# Changes to a nanobody designed against a UPF0033 protein

The target is a UPF0033 domain-containing protein from Pseudomonadota.

Target sequence: MTHIDARGMRCPWPAIRLARALRDGATMVEIEADDPRAAGELTSAASAVGARLEVVREGLFRIER

Starting nanobody, numbered sequentially along the chain: EVQLVESGGGLVQPGRSLTLSCAASGFDVSSRVMGWYRQAPGKQRELVAAIFAAFRFAADSVKGRFTISRDNAKNSIYLQMNSLRPEDTALYYCALFNDSNETPPYDPVAYWGQGTQVTVSS

In silico complex, binder last:
């Protein structure tokens, strides 16, 4: 499992971090992000590769494929 | 050697369209994070759009009007700018980001193009 701390990052940087991890072969990623737009951008990045996104709690997202 | 060469800027009336191009060499555009920044007079350079694999981003100020795209065969990225407004007047730069997990607030830009001027004026 890959963990990413993207707190304090503005969009699109949390989504770019996620997309890089998925490119590099990660099958399960947990990412912390606090930009109000992050959930939408992370969903877009996950969908681009057919991965699923779950909101574990406010500001914590899990992506798996 | 990495090079980024922008083109397509110009003087246009409000409401019109322009397409900016960035021809890249020294790396494959398909494998890297790239984007467009702009800098208006007296302002800081700001990210306008970014692309990585199938993921695309546009800043709120241009969302719905600007679209970033990539042509892997030409090793180029583009910015389609529709419904241009005077506040879009700026020097537009193509950027190649570092391929690493940099800390907040932004990934640092590894290379900049020379910039292409867009002026939107009546």

Nothing here is measured in a laboratory: structures and outcomes alike are computed predictions.

## F52→D + Y106→W

In silico, the affinity of F52→D + Y106→W falls far below that of the starting nanobody, which remains the template, the best design so far. In CDR2, F52 lies against the target's A19, R20 and R23, whereas aspartate only grazes A19, despite its complementary charge to the arginines. In CDR3, tryptophan loses Y106's contact with target W13. Either loss could be responsible.

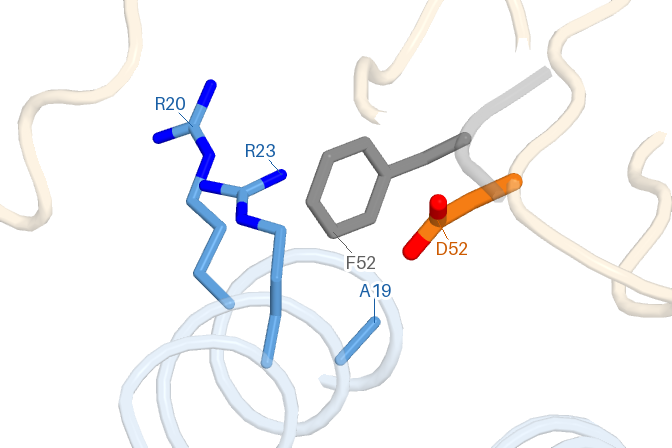
F52→D beside target A19, R20 and R23, with the old side chain gray, the new one orange and target residues blue. Here and below, any dashes link polar atoms that lie close in one sampled model; only those that persist from model to model count as bonds in the text.

## F52→V + T103→S + D107→P

The predicted interaction with the target is essentially unaffected by F52→V + T103→S + D107→P. Valine only brushes the target helix that F52 covers, and neither new CDR3 residue makes a lasting contact. The binder's A53 and A54 settle against target R23 and A48, perhaps compensating. The template stays, though an even result can conceal opposing effects.

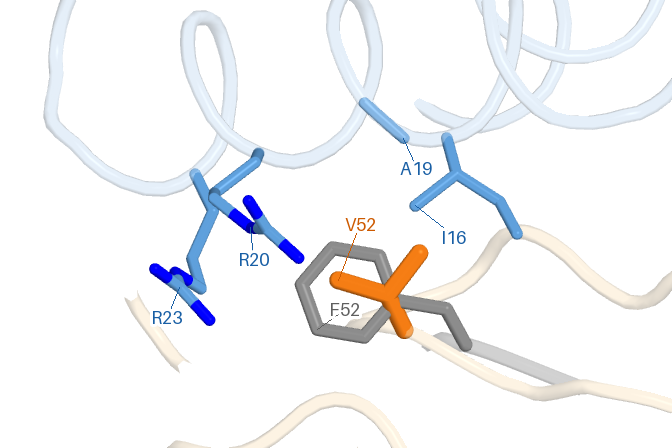
F52→V beside target I16, A19, R20 and R23.

## A54→L + Y106→A

If the binder takes on A54→L + Y106→A, its complex is expected to form about as readily as the template's. Leucine rests on target A48, which alanine scarcely reaches. Removing the ring at 106 gives up a contact with target W13, but the binder's P105 moves against that residue. These gains and losses may cancel, and neither change is kept.

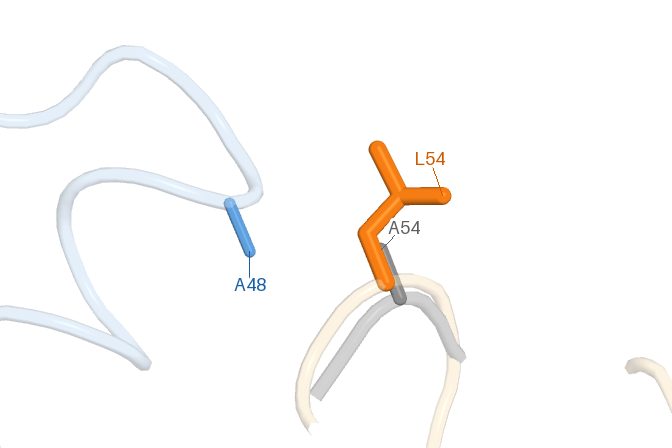
A54→L beside target A48.

## F57→V + P104→D

The F57→V + P104→D mutant is predicted to bind much more weakly than the template. The ring of F57, in CDR2, spans target C11, P12, R37 and E41, while valine retains only P12 and E41. Binder position 104 has no stable contact before or after, so the missing ring is the likelier cause, although the pair does not isolate it.

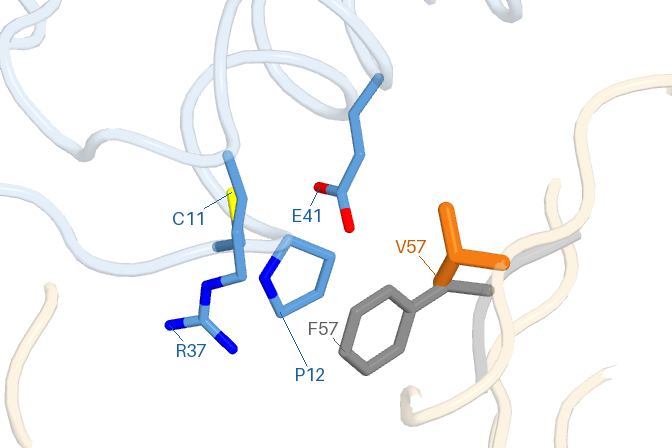
F57→V among target C11, P12, R37 and E41.

## D107→P

With D107→P alone, computed affinity improves, and this mutant becomes the template. Aspartate has no settled partner, whereas proline lies against target W13. Proline's nonpolar ring suits an aromatic face and may also steady CDR3. Elsewhere, the binder's A54 meets target A48, and framework K63 forms a salt bridge with target E41. This benefit may have masked a cost of F52→V in the earlier combination.

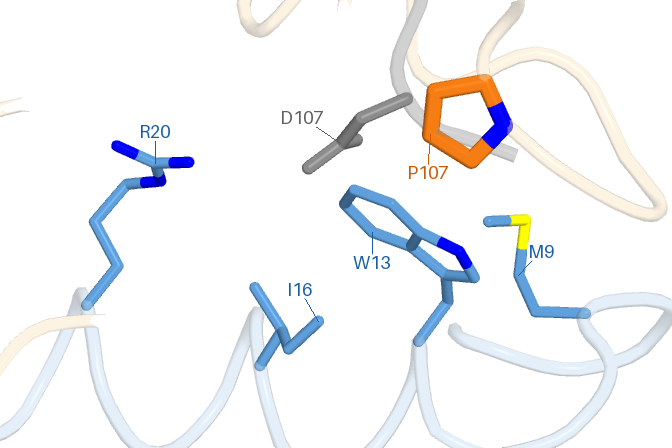
D107→P with target M9, W13, I16 and R20.

## S31→G + A50→K

The modelled interaction suffers severely with S31→G + A50→K. In the template, S31 of CDR1 grazes target R23, and A50 of CDR2 grazes target P12. The mutant cannot be placed reliably, so its contacts offer no explanation. A long, charged lysine may fit poorly beside that nonpolar proline, or glycine may loosen CDR1.

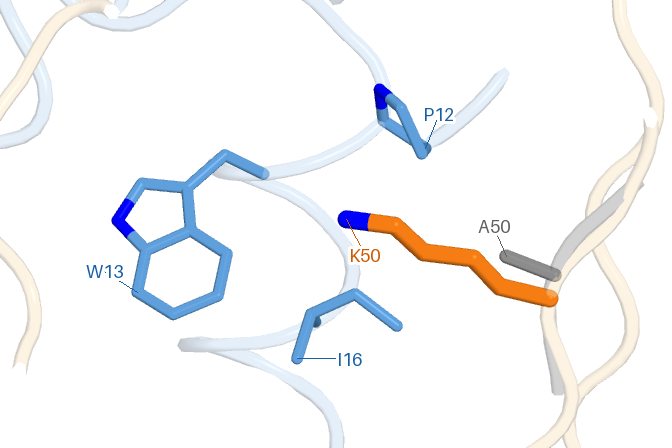
A50→K with target P12, W13 and I16.

## A50→W + P107→Y

If the binder carries A50→W + P107→Y, the complex is predicted to form far less readily. Tryptophan reaches target P12, A15 and I16, but the binder shifts and its F55 leaves P12 and A15, suggesting that the new bulk displaces existing packing. Tyrosine also loses P107's hold on target W13. New contacts at one position need not improve the whole interface.

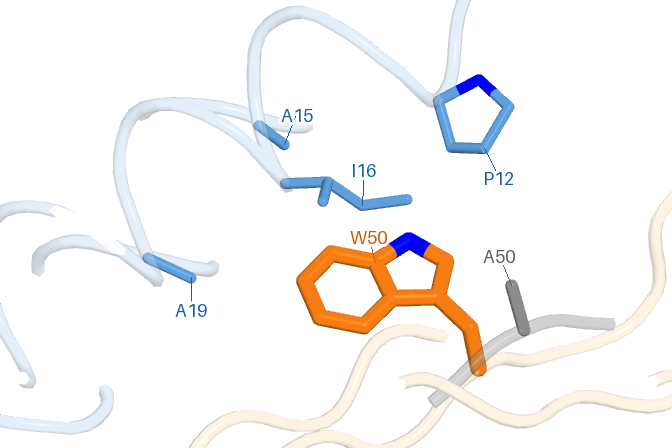
A50→W beside target P12, A15, I16 and A19.

## F52→L + R56→L

The F52→L + R56→L mutant is expected to show much weaker binding than the template. Leucine at 52 keeps target A19 and R20 but loses I16 and R23, apparently covering less of the helix than a flat ring does. Binder position 56 gives up only a faint contact with target S44. The binder's F55 also withdraws from target P12 and I16.

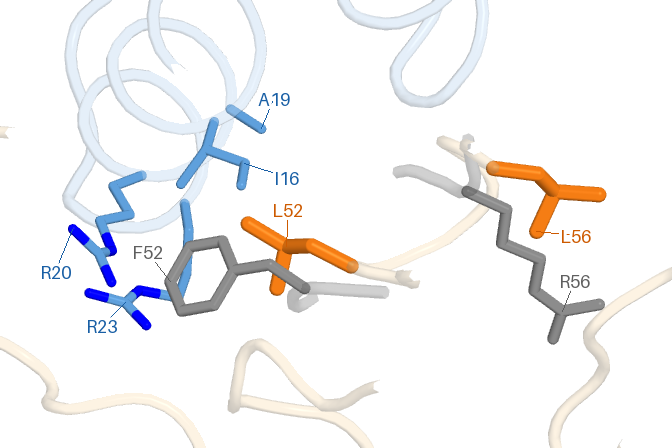
F52→L + R56→L with target I16, A19, R20 and R23.

## F52→I

In silico, F52→I lowers affinity relative to the template. Isoleucine still meets target A19, R20 and R23 but misses I16. The binder shifts, its F55 loses target P12 and I16, and new polar contacts with the two arginines do not make up the difference. This single change suggests that position 52 needs phenylalanine's shape as well as its hydrophobicity.

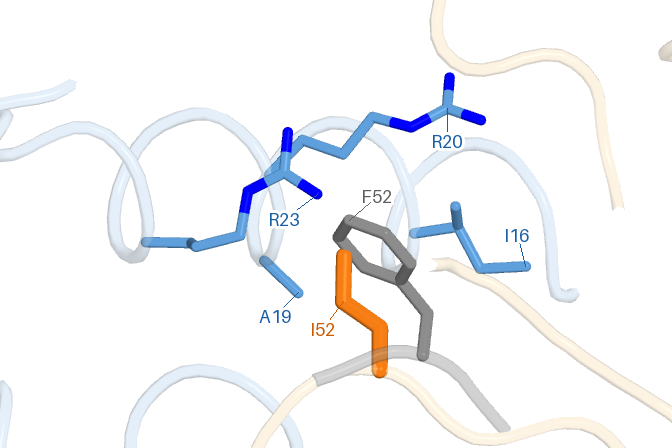
F52→I beside target I16, A19, R20 and R23.

## P107→N

The predicted interaction suffers greatly with P107→N. Polar, more flexible asparagine abandons target W13, and the salt bridge from binder K63 to target E41 disappears. The binder's P104 takes up a contact with W13, and new hydrogen bonds reach target R20, without rescuing the mutant. Proline stays at 107.

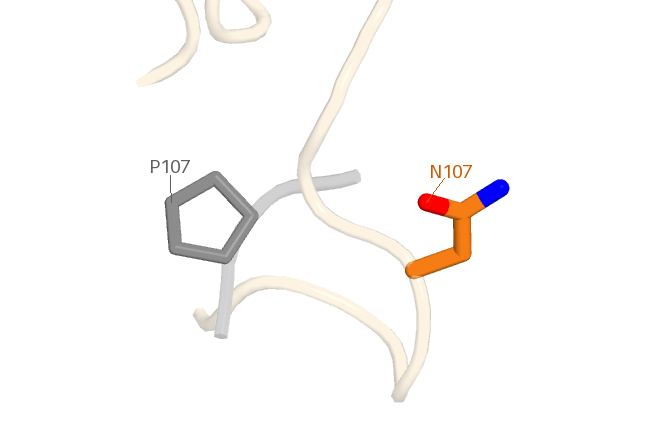
P107→N, with the old binder laid onto the new pose and no target residue near enough to draw.

## P105→E

If the binder undergoes P105→E, its complex is expected to form about as readily as before. P105 rests on target R10 and shares a backbone hydrogen bond with it, while glutamate holds no steady contact. That attachment to a target loop therefore seems dispensable, unlike the one made by the binder's P107. The template is unchanged.

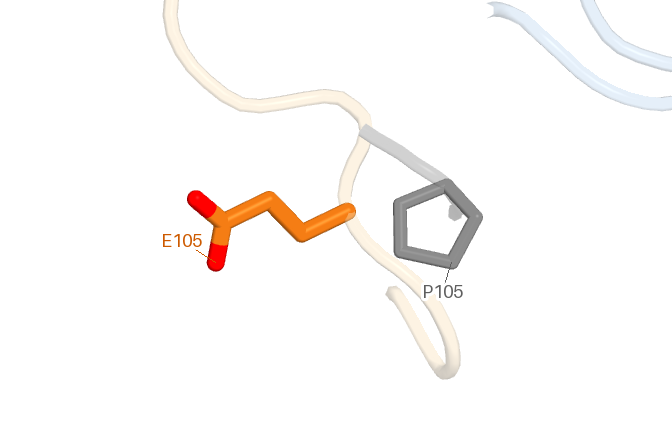
P105→E, with the old binder superimposed on the new pose and no target residue within drawing range.

## P104→W

The P104→W mutant is predicted to bind on a par with the template and is not kept. Proline contacts target G8, and tryptophan extends this to M9. There appears to be room for a large side chain beside this target loop, but little reward for supplying one.

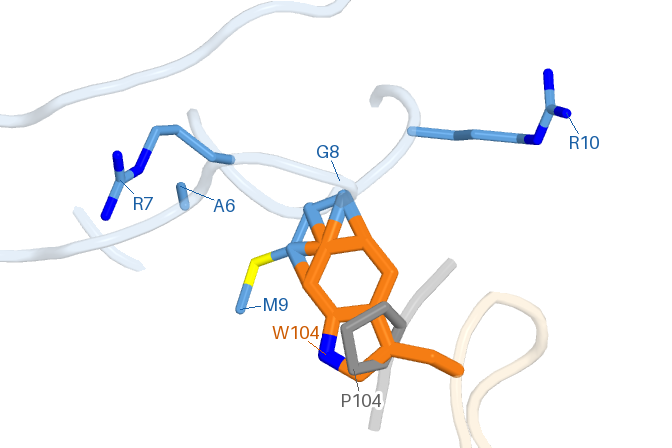
P104→W beside target A6, R7, G8, M9 and R10.

## F52→T + R56→K + Y106→F

Computed affinity drops steeply with F52→T + R56→K + Y106→F. The template's F52 covers target I16, A19, R20 and R23, its R56 skims S44, and its Y106 lies on R10 and W13. No dependable arrangement emerges for the mutant. Small, polar threonine is the least conservative replacement and the natural suspect, though the other changes may contribute.

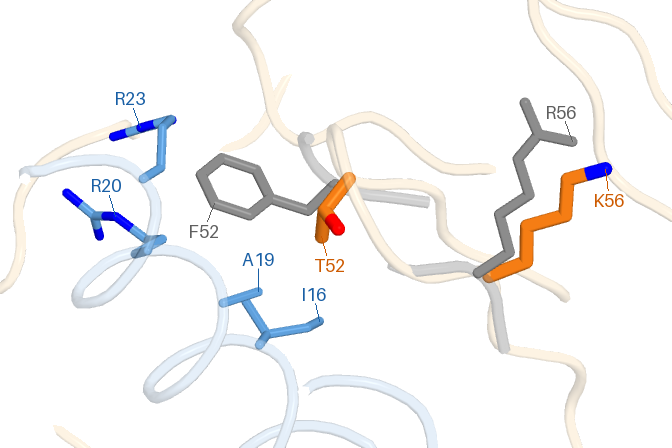
F52→T + R56→K with target I16, A19, R20 and R23.

## P104→S + V109→K

The modelled interaction benefits from P104→S + V109→K, and both changes enter the template. Position 104 trades packing on target G8 for a backbone hydrogen bond to target R17, while 109 has no stable contact in either form. The binder's D99 gains packing on target W13, a salt bridge with R17 and a backbone hydrogen bond to R20. Removing proline may let CDR3 rearrange, but neither change is tested alone.

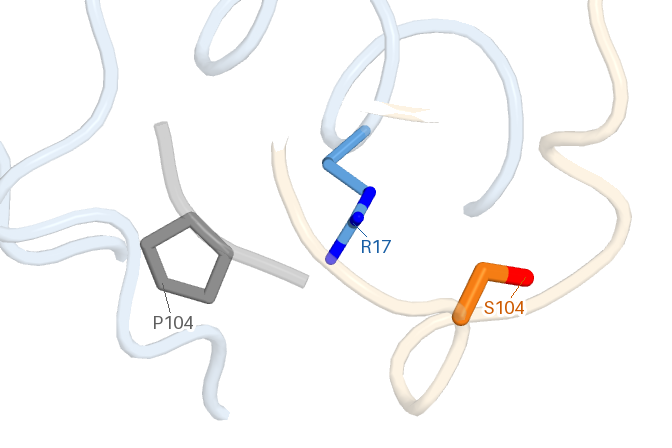
P104→S beside target R17, with the old binder laid onto the new pose.

## F55→Y + Y106→S + K109→V

If the binder receives F55→Y + Y106→S + K109→V, the complex is predicted to form more readily. This mutant becomes the template, with valine restored at 109. In CDR2, Y55 preserves phenylalanine's packing on target P12, A15, I16, S44 and A45 and adds a hydrogen bond to E41, a natural partner for its hydroxyl.

Serine at 106 relinquishes target M9, R10 and W13, and the binder's D99 loses its recent gains. Meanwhile, binder F52 and P107 regain target I16 and W13, respectively. The new hydrogen bond is a plausible source of the improvement, but the result belongs to the changes together.

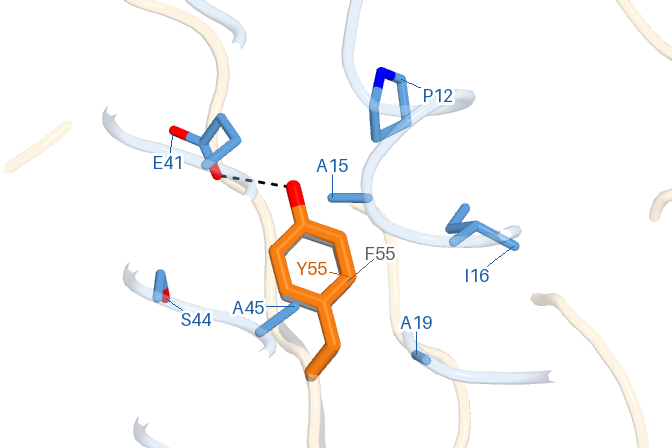
F55→Y among target P12, A15, I16, A19, E41, S44 and A45.

## Y55→R + A59→L

The Y55→R + A59→L mutant is expected to bind far more weakly than the template. Y55 occupies a largely nonpolar patch between target helices, and the binder's A59 just reaches target R37. With no trustworthy model of the mutant complex, the cause is uncertain: arginine may bring charge where a ring fits better, or leucine may crowd R37.

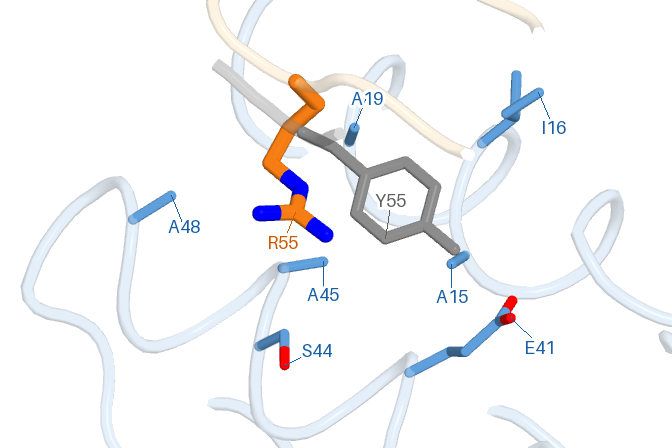
Y55→R with target A15, I16, A19, E41, S44, A45 and A48.

## F52→Q + R56→H

In silico, affinity declines sharply with F52→Q + R56→H. Glutamine keeps only target I16, losing A19, R20 and R23, while histidine, like the arginine it replaces, makes only glancing contact. The binder's F57, A58 and D60 also lose contacts with target R37. The result again fits a need for the ring at 52, although position 56 is never changed alone.

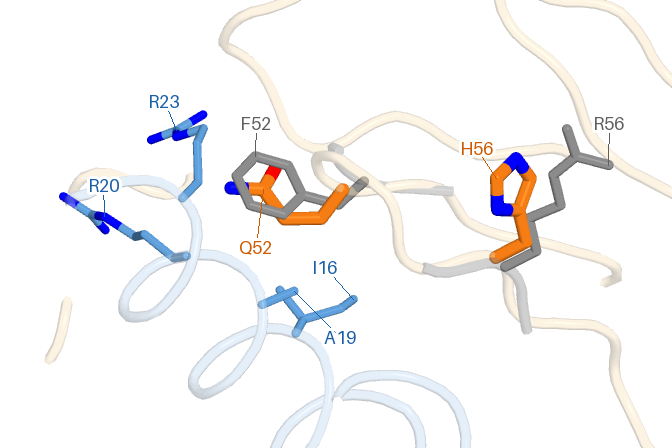
F52→Q + R56→H with target I16, A19, R20 and R23.

## R32→N + A54→D + P105→K

The predicted interaction is little affected by R32→N + A54→D + P105→K. Binder position 32 has no steady partner either way. Aspartate at 54 touches target V49 as well as A48, lysine at 105 lies along target G8 and M9, and the binder's D99 recovers its salt bridge with target R17. The added contacts bring no clear gain, so the template stands.

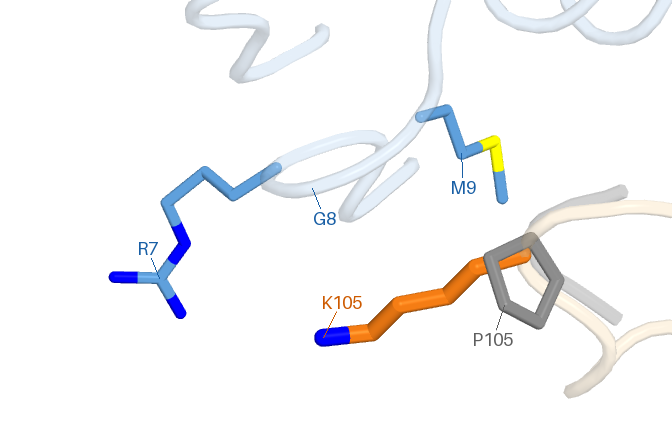
P105→K beside target R7, G8 and M9.

## S31→D

The S31→D mutant is expected to bind about as well as the template and is not carried forward. Serine and aspartate both merely brush target R23. No salt bridge forms, so the nearby opposite charge apparently adds little.

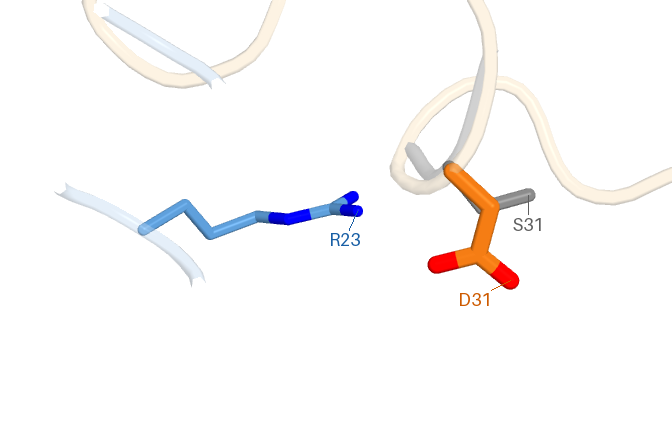
S31→D beside target R23.

## The resulting design and what the target favors

The best design is the template reached with F55→Y + Y106→S + K109→V. It differs from the starting nanobody by F55→Y + P104→S + Y106→S + D107→P, has a confidently modelled interface and is predicted to bind far better.

Final sequence: EVQLVESGGGLVQPGRSLTLSCAASGFDVSSRVMGWYRQAPGKQRELVAAIFAAYRFAADSVKGRFTISRDNAKNSIYLQMNSLRPEDTALYYCALFNDSNETSPSPPVAYWGQGTQVTVSS

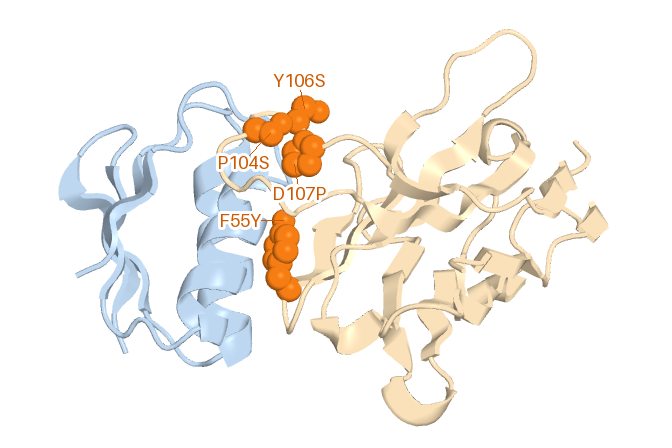
The whole final complex, with the target pale blue, the binder pale orange and side chains that differ from the start as orange spheres.

The predictions favor an aromatic CDR2. Phenylalanine at 52 covers target I16, A19, R20 and R23. Tyrosine at 55 sits between the target helices and hydrogen-bonds to E41, while phenylalanine at 57 spans target C11, P12, R37 and E41. The evidence is most direct at 52, since 55 and 57 change only in combinations.

In CDR3, they favor proline at 107, which joins the binder's V33 and F97 around target W13. Complementary charges border this packing in the final model: binder D60 pairs with target R37, binder K63 with target E41, and binder D99 and E102 with target R20. None of these charged positions is tested directly.

Binder positions 54, 104, 105 and 106 accept quite different side chains in at least some combinations. The predictions argue against replacing the CDR2 rings with nonaromatic side chains, against removing P107 and, less certainly, against placing a large residue at 50.